# Side chains at a minibinder's interface with P2X purinoceptor 7-like

The binder covers a surface of helices and loops, with both nonpolar and charged side chains, on the P2X purinoceptor 7-like protein of Otophysi. All structures and binding effects here are computational predictions, with no experimental measurements behind them.

Target sequence: MPTEAENVCCREIPQVRRRMDQLEMQPSCMTEHPGMDPVCFNIYSLQNASNIYKADYGPLRLRGVQKQCRFLAYRSFVSWCWGFLGRRVRVVIPACVVLKIRRQFPEEQGSYVGFRIAID

Starting minibinder, 67 residues: SDYLRRLAVLFANSELMFIREEAEAGAGDPRKELAEFREFLNIDRKYFSPEERERYLREARRILGLN

The two are predicted to dock like this:
């Protein structure tokens, strides 16, 4: 998890705020935006994001479906809010969004040693 | 959960499609491709029954022309 210094409210990030401003009835938190599910969590959207990533940059080097899907969800969220994403884009994602994505794709039980150590 | 299992199945099927495309193009080393696919299934082994894993591996061997 990010430190408290890295906990940025979704409304403090202009690119995220713009997506919230598109709604007539704005949610209190970005995680309640109706775009979150189709952009970040829909299984076919994740499959499509994986295909696009592989076509542009080659295979994902991350091991395991949960870690791959977290990575893809983060990328899809950033692409949605910022409009473009290079391979090494460094942006600040709201803490609430990070937590929701991590909750959807939690760390695997007993995967710490086998998966994290093997990740390039 | 059913959600993560569905994702694992979709990704396994995508890996088989990639293997088929590489084999049809005459690219890659069949034994290396099989080993990599086996490791792919092993990382996410909790989402596949032993029977499903064997079916995937059998199909990969068939595509790659291996026994």
């Amino acid at each position: 998890m990010p430190t408290e210094a890295e906990n940025v409210c979704c409304r403090e990030i202009p690119q995220v705020r713009r997506r919230m401003d598109q709604l007539e009835m704005q949610p209190s938190c970005m995680t309640e935006h109706p775009g979150m599910d189709p952009v970040c969590f829909n299984i076919y959207s994740l499959q499509n994001a994986s295909n696009i990533y592989k076509a542009d940059y080659g295979p994902l080097r991350l091991r395991g479906v949960q870690k791959q899907c977290r990575f893809l969800a983060y990328r899809s969220f950033v692409s949605w809010c910022w409009g473009f994403l290079g391979r090494r884009v460094r942006v600040v994602i709201p803490a609430c969004v990070v937590l929701k994505i991590r909750r959807q794709f939690p760390e695997e039980q007993g995967s710490y040693v086998g998966f994290r150590i093997a990740i390039d | 959960s059913d959600y993560l299992r569905r994702l694992a199945v979709l990704f396994a099927n995508s890996e088989l499609m990639f293997i088929r495309e590489e084999a049809e193009a005459g690219a890659g080393d069949p034994r290396k491709e099989l080993a990599e696919f086996r490791e792919f299934l092993n990382i996410d082994r909790k989402y596949f029954s032993p029977e499903e894993r064997e079916r995937y591996l059998r199909e990969a061997r068939r595509i790659l022309g291996l026994n």

Each mutant is built on, and compared with, the current lead, which at first is the starting design. Swaps are always in the binder.

## The nonpolar face of helix 1

Problem: Would ordering Phe11Ala give a better binder?

Solution: No, a worse one is predicted. The binder's Phe11 nestles among target Ser50, Val65, Gln68, Cys69 and Leu72, whereas alanine only grazes Gln68. A methyl group probably leaves this pocket underfilled.

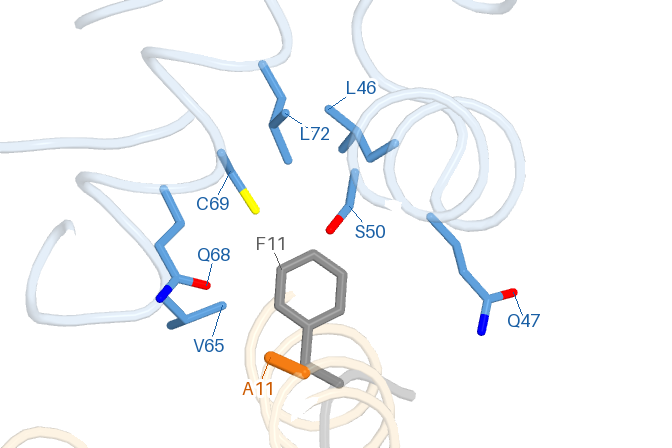
Phe11Ala near target Ser50, Val65, Cys69 and Leu72, with the old side chain gray, the new one orange and target residues blue. Dashes in these pictures mark polar contacts in a single prediction; the text follows the consensus of the predictions, so the two can differ.

Problem: How does Tyr3Arg/Leu7Glu compare with the current lead?

Solution: It is predicted to underperform badly, and cannot be placed reliably on the target. In the lead, Tyr3 hydrogen-bonds to the backbone of target Phe41 and lies against Phe41, Ile43, Gln104 and Phe105, while Leu7 meets target Ile43, Leu46 and Cys69. Charges likely suit this greasy patch poorly, though neither swap can be blamed alone.

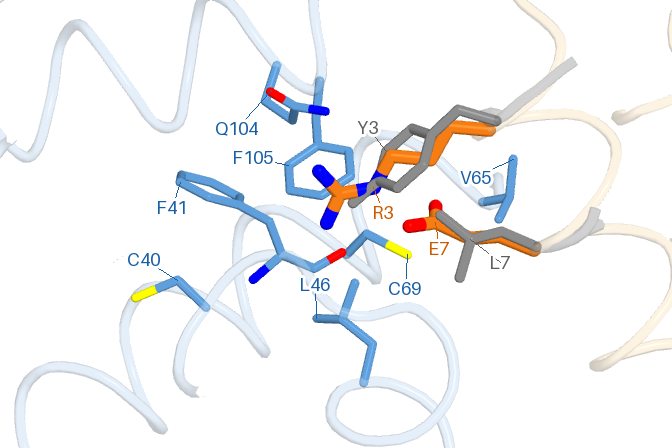
Tyr3Arg/Leu7Glu laid onto the earlier design's pose, near target Phe41, Leu46, Cys69 and Phe105.

Problem: Is Tyr3Val/Glu39Asp a good or bad idea for binding?

Solution: A bad idea; predicted binding drops sharply, and no dependable binding mode emerges. Valine lacks the reach and hydroxyl of the binder's Tyr3, and aspartate shortens the side chain that forms a salt bridge with target Arg63. Either could contribute.

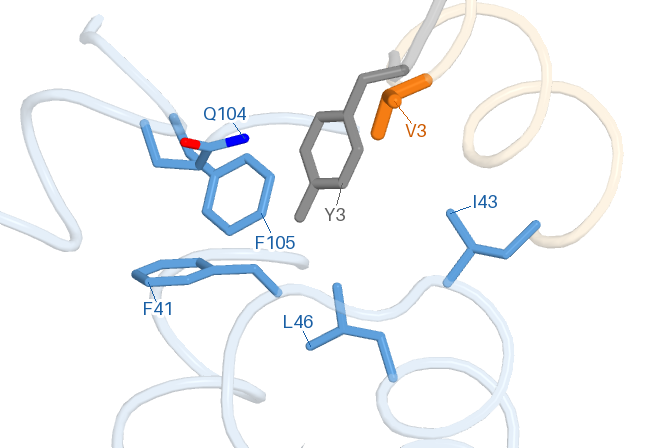
Tyr3Val near target Phe41, Ile43 and Phe105.

Problem: Is binding preserved in the Tyr3Lys mutant?

Solution: No, it is predicted to be reduced. Lysine keeps the hydrogen bond to the target's Phe41 backbone and still rests on Ile43, but gives up the ring's packing against Phe41, Gln104 and Phe105. The hydrogen bond alone appears insufficient.

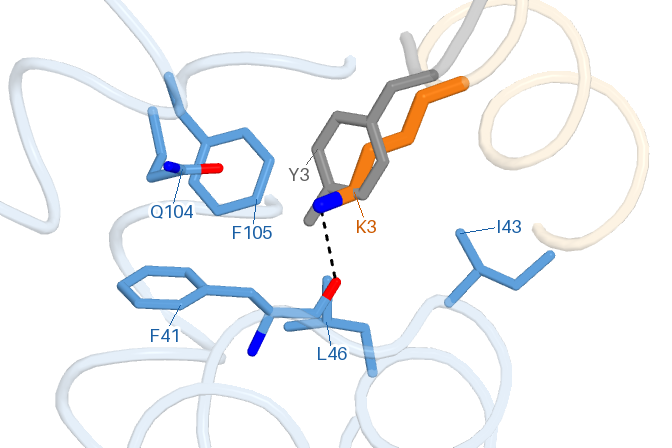
Tyr3Lys near target Phe41, Ile43, Gln104 and Phe105.

Problem: Would Leu4Glu/Phe11Ala improve on the current lead?

Solution: No, the prediction is far worse, with no trustworthy placement. The binder's Leu4 normally leans on target Gln66 and Phe105. Phe11Ala alone costs less, so putting a charge beside that target ring probably adds to the damage.

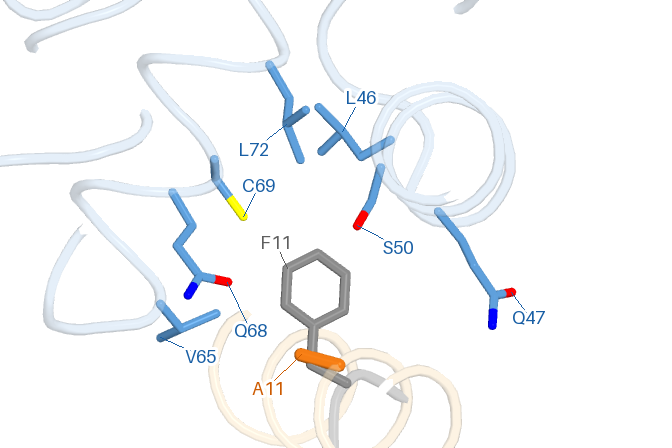
Phe11Ala near target Ser50, Val65, Cys69 and Leu72.

Problem: How does Tyr3Phe/Glu15Leu measure up?

Solution: It is expected to underperform the lead. Phenylalanine still sits among target Phe41, Ile43 and Phe105 and adds Asn42 and Leu46, but cannot make the backbone hydrogen bond. Leu15 trades a salt bridge with target Lys54 for contact with Pro59, and binder Glu33 pairs with target Arg61. Either lost polar link could explain the decline.

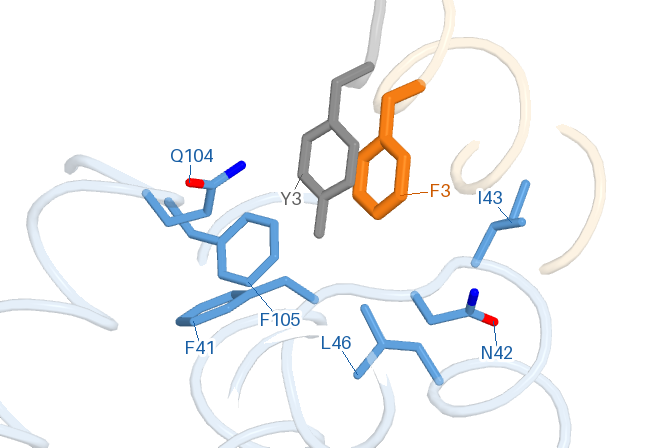
Tyr3Phe near target Phe41, Asn42, Ile43 and Phe105.

Problem: Is Arg6Tyr/Glu39Leu a good or bad idea?

Solution: A bad idea, as modelled binding drops. Tyrosine lies against target Ile43 just as arginine does, but binder Leu10 loses touch with that residue. Leu39 merely brushes target Arg63, where glutamate forms a salt bridge. The effects of the swaps cannot be separated.

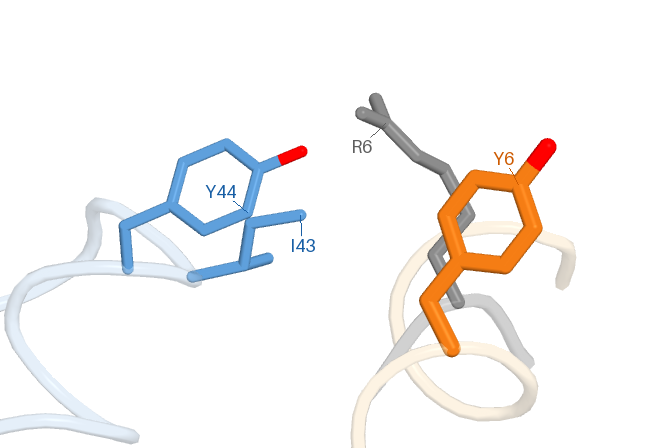
Arg6Tyr near target Ile43 and Tyr44.

Problem: Does binding survive Leu4Ala?

Solution: It is predicted to be greatly reduced, and the binder's position becomes uncertain. Alanine adds no charge and favors helices, so the likely cause is the loss of leucine's bulk against target Gln66 and Phe105.

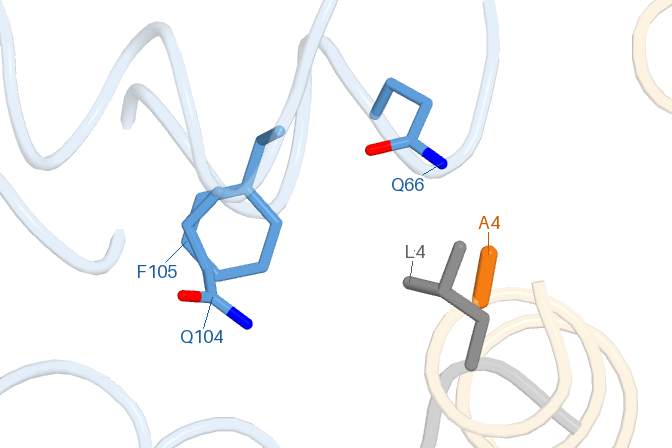
Leu4Ala near target Gln66, Gln104 and Phe105.

## Helix 1, from target Gln47 to Phe41

Problem: Would ordering Ser14Asp give a better binder?

Solution: Yes, a better one is predicted, and it becomes the current lead. Serine and aspartate both hydrogen-bond to target Gln47, and binder Phe11 loses contact with target Leu72, so the contacts do not explain the gain. A carboxylate may simply be a stronger acceptor for the glutamine's amide.

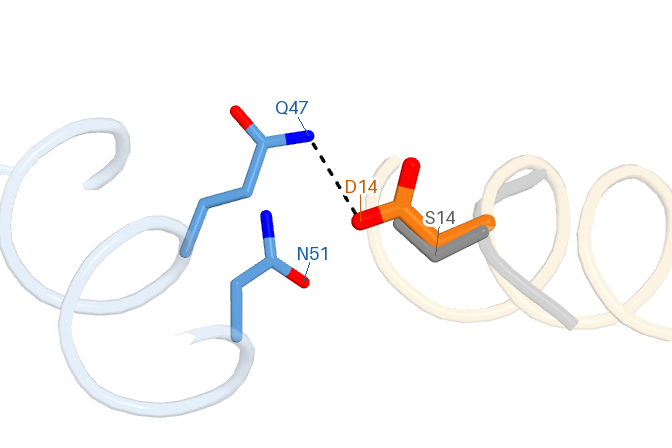
Ser14Asp near target Gln47 and Asn51.

Problem: How does Leu10Asn compare with this lead?

Solution: It is predicted to underperform. Leucine covers target Ile43, Tyr44 and Gln47, while the shorter, polar asparagine only skims Ile43 and Gln47. Binder Asp14 loses its bond to target Gln47, and binder Glu15 switches from target Lys54 to Arg61. Binder Phe11 picks up target Gln68 and Leu72, apparently too little to compensate.

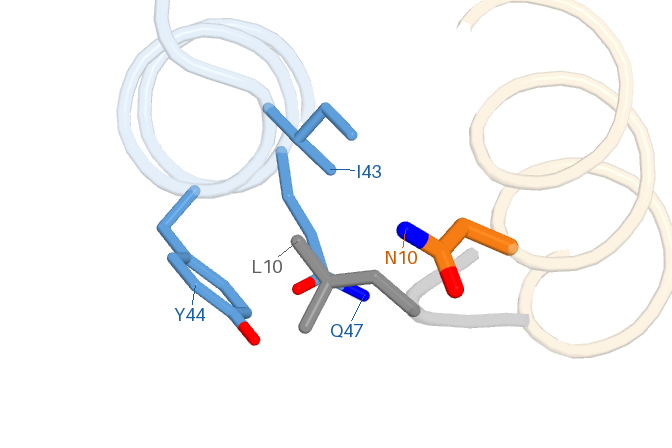
Leu10Asn near target Ile43, Tyr44 and Gln47.

Problem: Leu4Glu/Leu7Phe: good idea or bad?

Solution: Bad; computed binding falls steeply, with no credible docked arrangement. Glutamate again replaces the leucine beside target Gln66 and Phe105, and phenylalanine may crowd the space by target Ile43, Leu46 and Cys69. The pairing leaves open whether position 7 could accept a ring.

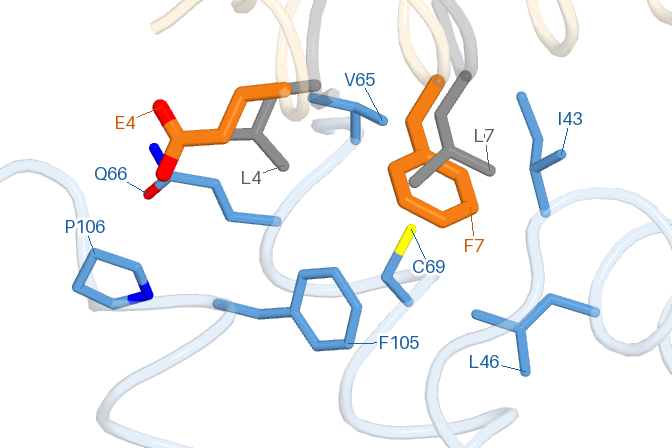
Leu4Glu/Leu7Phe near target Ile43, Leu46, Gln66, Cys69 and Phe105.

Problem: Is binding preserved with Tyr3Phe alone?

Solution: No, a large reduction is predicted. Without its hydroxyl, the ring loses the hydrogen bond and packing at target Phe41, leaves Gln104, and sits by Asn42, Ile43 and Phe105. Further along, binder Leu10, Phe11 and Asp14 let go of target Tyr44, Cys69 and Gln47 respectively, although binder Ala8 and Phe11 gain other contacts. Together with the lysine result, this suggests that position 3 needs both a ring and a hydrogen-bond donor.

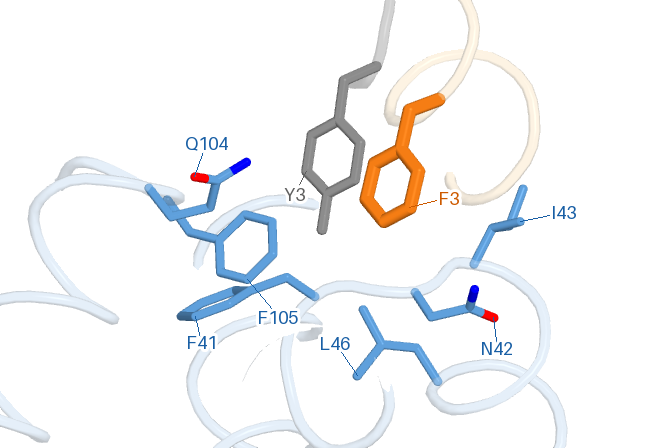
Tyr3Phe near target Phe41, Asn42, Ile43 and Phe105.

## Helix 2 and the end of helix 1

Problem: Would Ala25Lys/Glu33Gln make a better binder?

Solution: Yes, according to the prediction, and both swaps join the current lead. Neither position steadily touches the target before or after, so the contacts offer no explanation. The more positive overall charge or an effect on the binder's own fold may be involved.

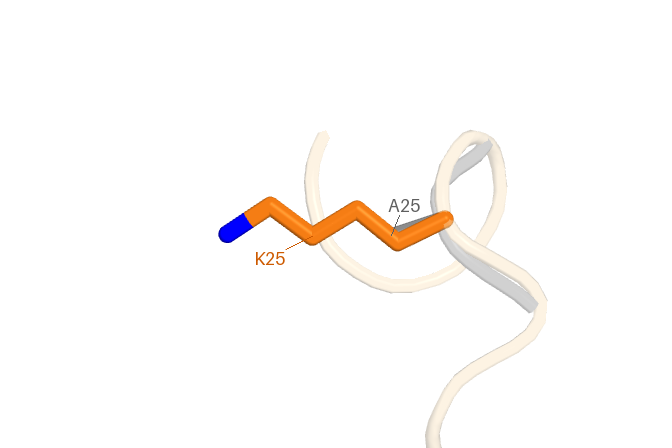
Ala25Lys, with no target residue close enough to be drawn.

Problem: How does Ile43Ala in the binder's helix 2 compare?

Solution: It is predicted to outperform the lead and is carried forward. Alanine keeps isoleucine's contact with target Arg63. Binder Ala8 now meets target Val65, and binder Phe11 adds target Leu46 and Gln68. Binder Arg6 leaves target Ile43, and the salt bridge from binder Glu39 to target Arg63 disappears. The smaller side chain may let helix 1 settle more snugly.

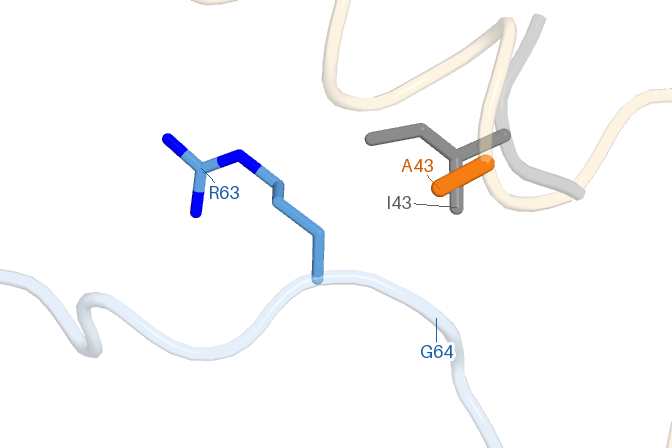
The binder's Ile43Ala near target Arg63 and Gly64.

## The middle of helix 1

Problem: Is Phe11Met a good or bad idea?

Solution: Neither, really; predicted binding holds steady, and the lead keeps Phe11. Methionine makes only light contact with target Leu46, Ser50, Val65, Gln68, Cys69 and Leu72, where the ring fits closely, and it misses Gln47. Given the alanine result, a long nonpolar side chain seems to matter more here than aromaticity.

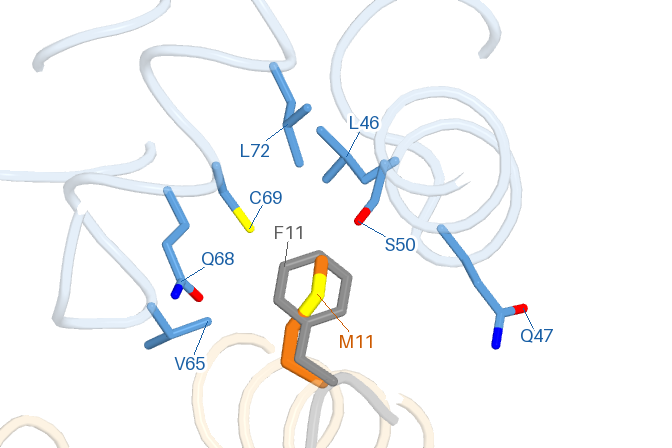
Phe11Met near target Leu46, Ser50, Val65, Cys69 and Leu72.

Problem: Is binding preserved in Glu15Tyr/Glu22Gln?

Solution: Preserved and improved, by prediction, so both swaps are kept. Tyr15 gives up the salt bridge with target Lys54 to rest on Pro59, and aromatic rings often stack well on proline. Binder Phe18 reaches target Gly58 and binder Arg6 regains target Ile43, while binder Phe11 loses target Gln68. Position 22 has no steady contact either way, but its lost charge may share the credit.

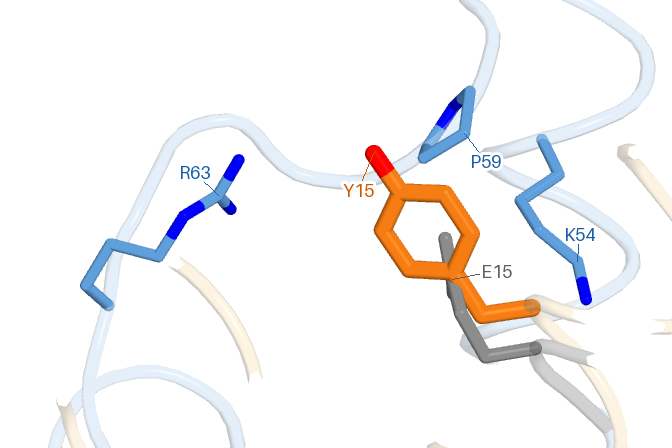
Glu15Tyr near target Lys54, Pro59 and Arg63.

## The whole interface

That last mutant is the best design overall, carrying Ser14Asp/Glu15Tyr/Glu22Gln/Ala25Lys/Glu33Gln/Ile43Ala. It is predicted to bind far better than the starting design, with a confidently modelled interface.

Final sequence: SDYLRRLAVLFANDYLMFIREQAEKGAGDPRKQLAEFREFLNADRKYFSPEERERYLREARRILGLN

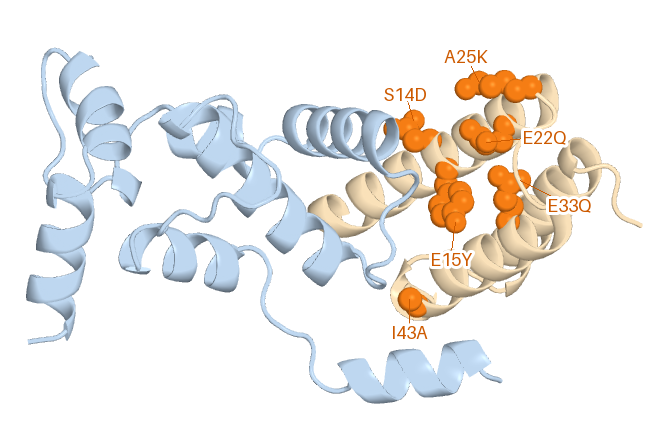
The final complex, with the target pale blue, the binder pale orange and side chains that differ from the start as orange spheres.

The predictions favor a nonpolar stripe along the binder's helix 1. Position 3 does best as tyrosine, which bonds to the target's Phe41 backbone and lies against Ile43 and Phe105. Leucines at 4, 7 and 10 cover the target surface from Phe105 past Leu46 to Gln47, although Leu7 is never changed alone. Position 11 needs a large nonpolar side chain, phenylalanine or methionine, for the pocket around target Val65, Cys69 and Leu72.

Around that stripe, the predictions favor aspartate at binder position 14 facing target Gln47 and alanine at 43 beside target Arg63. Tyrosine at 15 against target Pro59 is also favored, though it is tested only together with Glu22Gln. The binder's loop residues Asp44 and Tyr47 hold target Val65, and its Lys46 pairs with target Glu108, but no mutant probes them. The starting salt bridges to target Lys54 and Arg63 appear dispensable. The changes to avoid, on these predictions, are removing the Tyr3 hydroxyl or ring, shrinking Leu4 or Phe11 to alanine, and putting polar or charged side chains into the nonpolar stripe.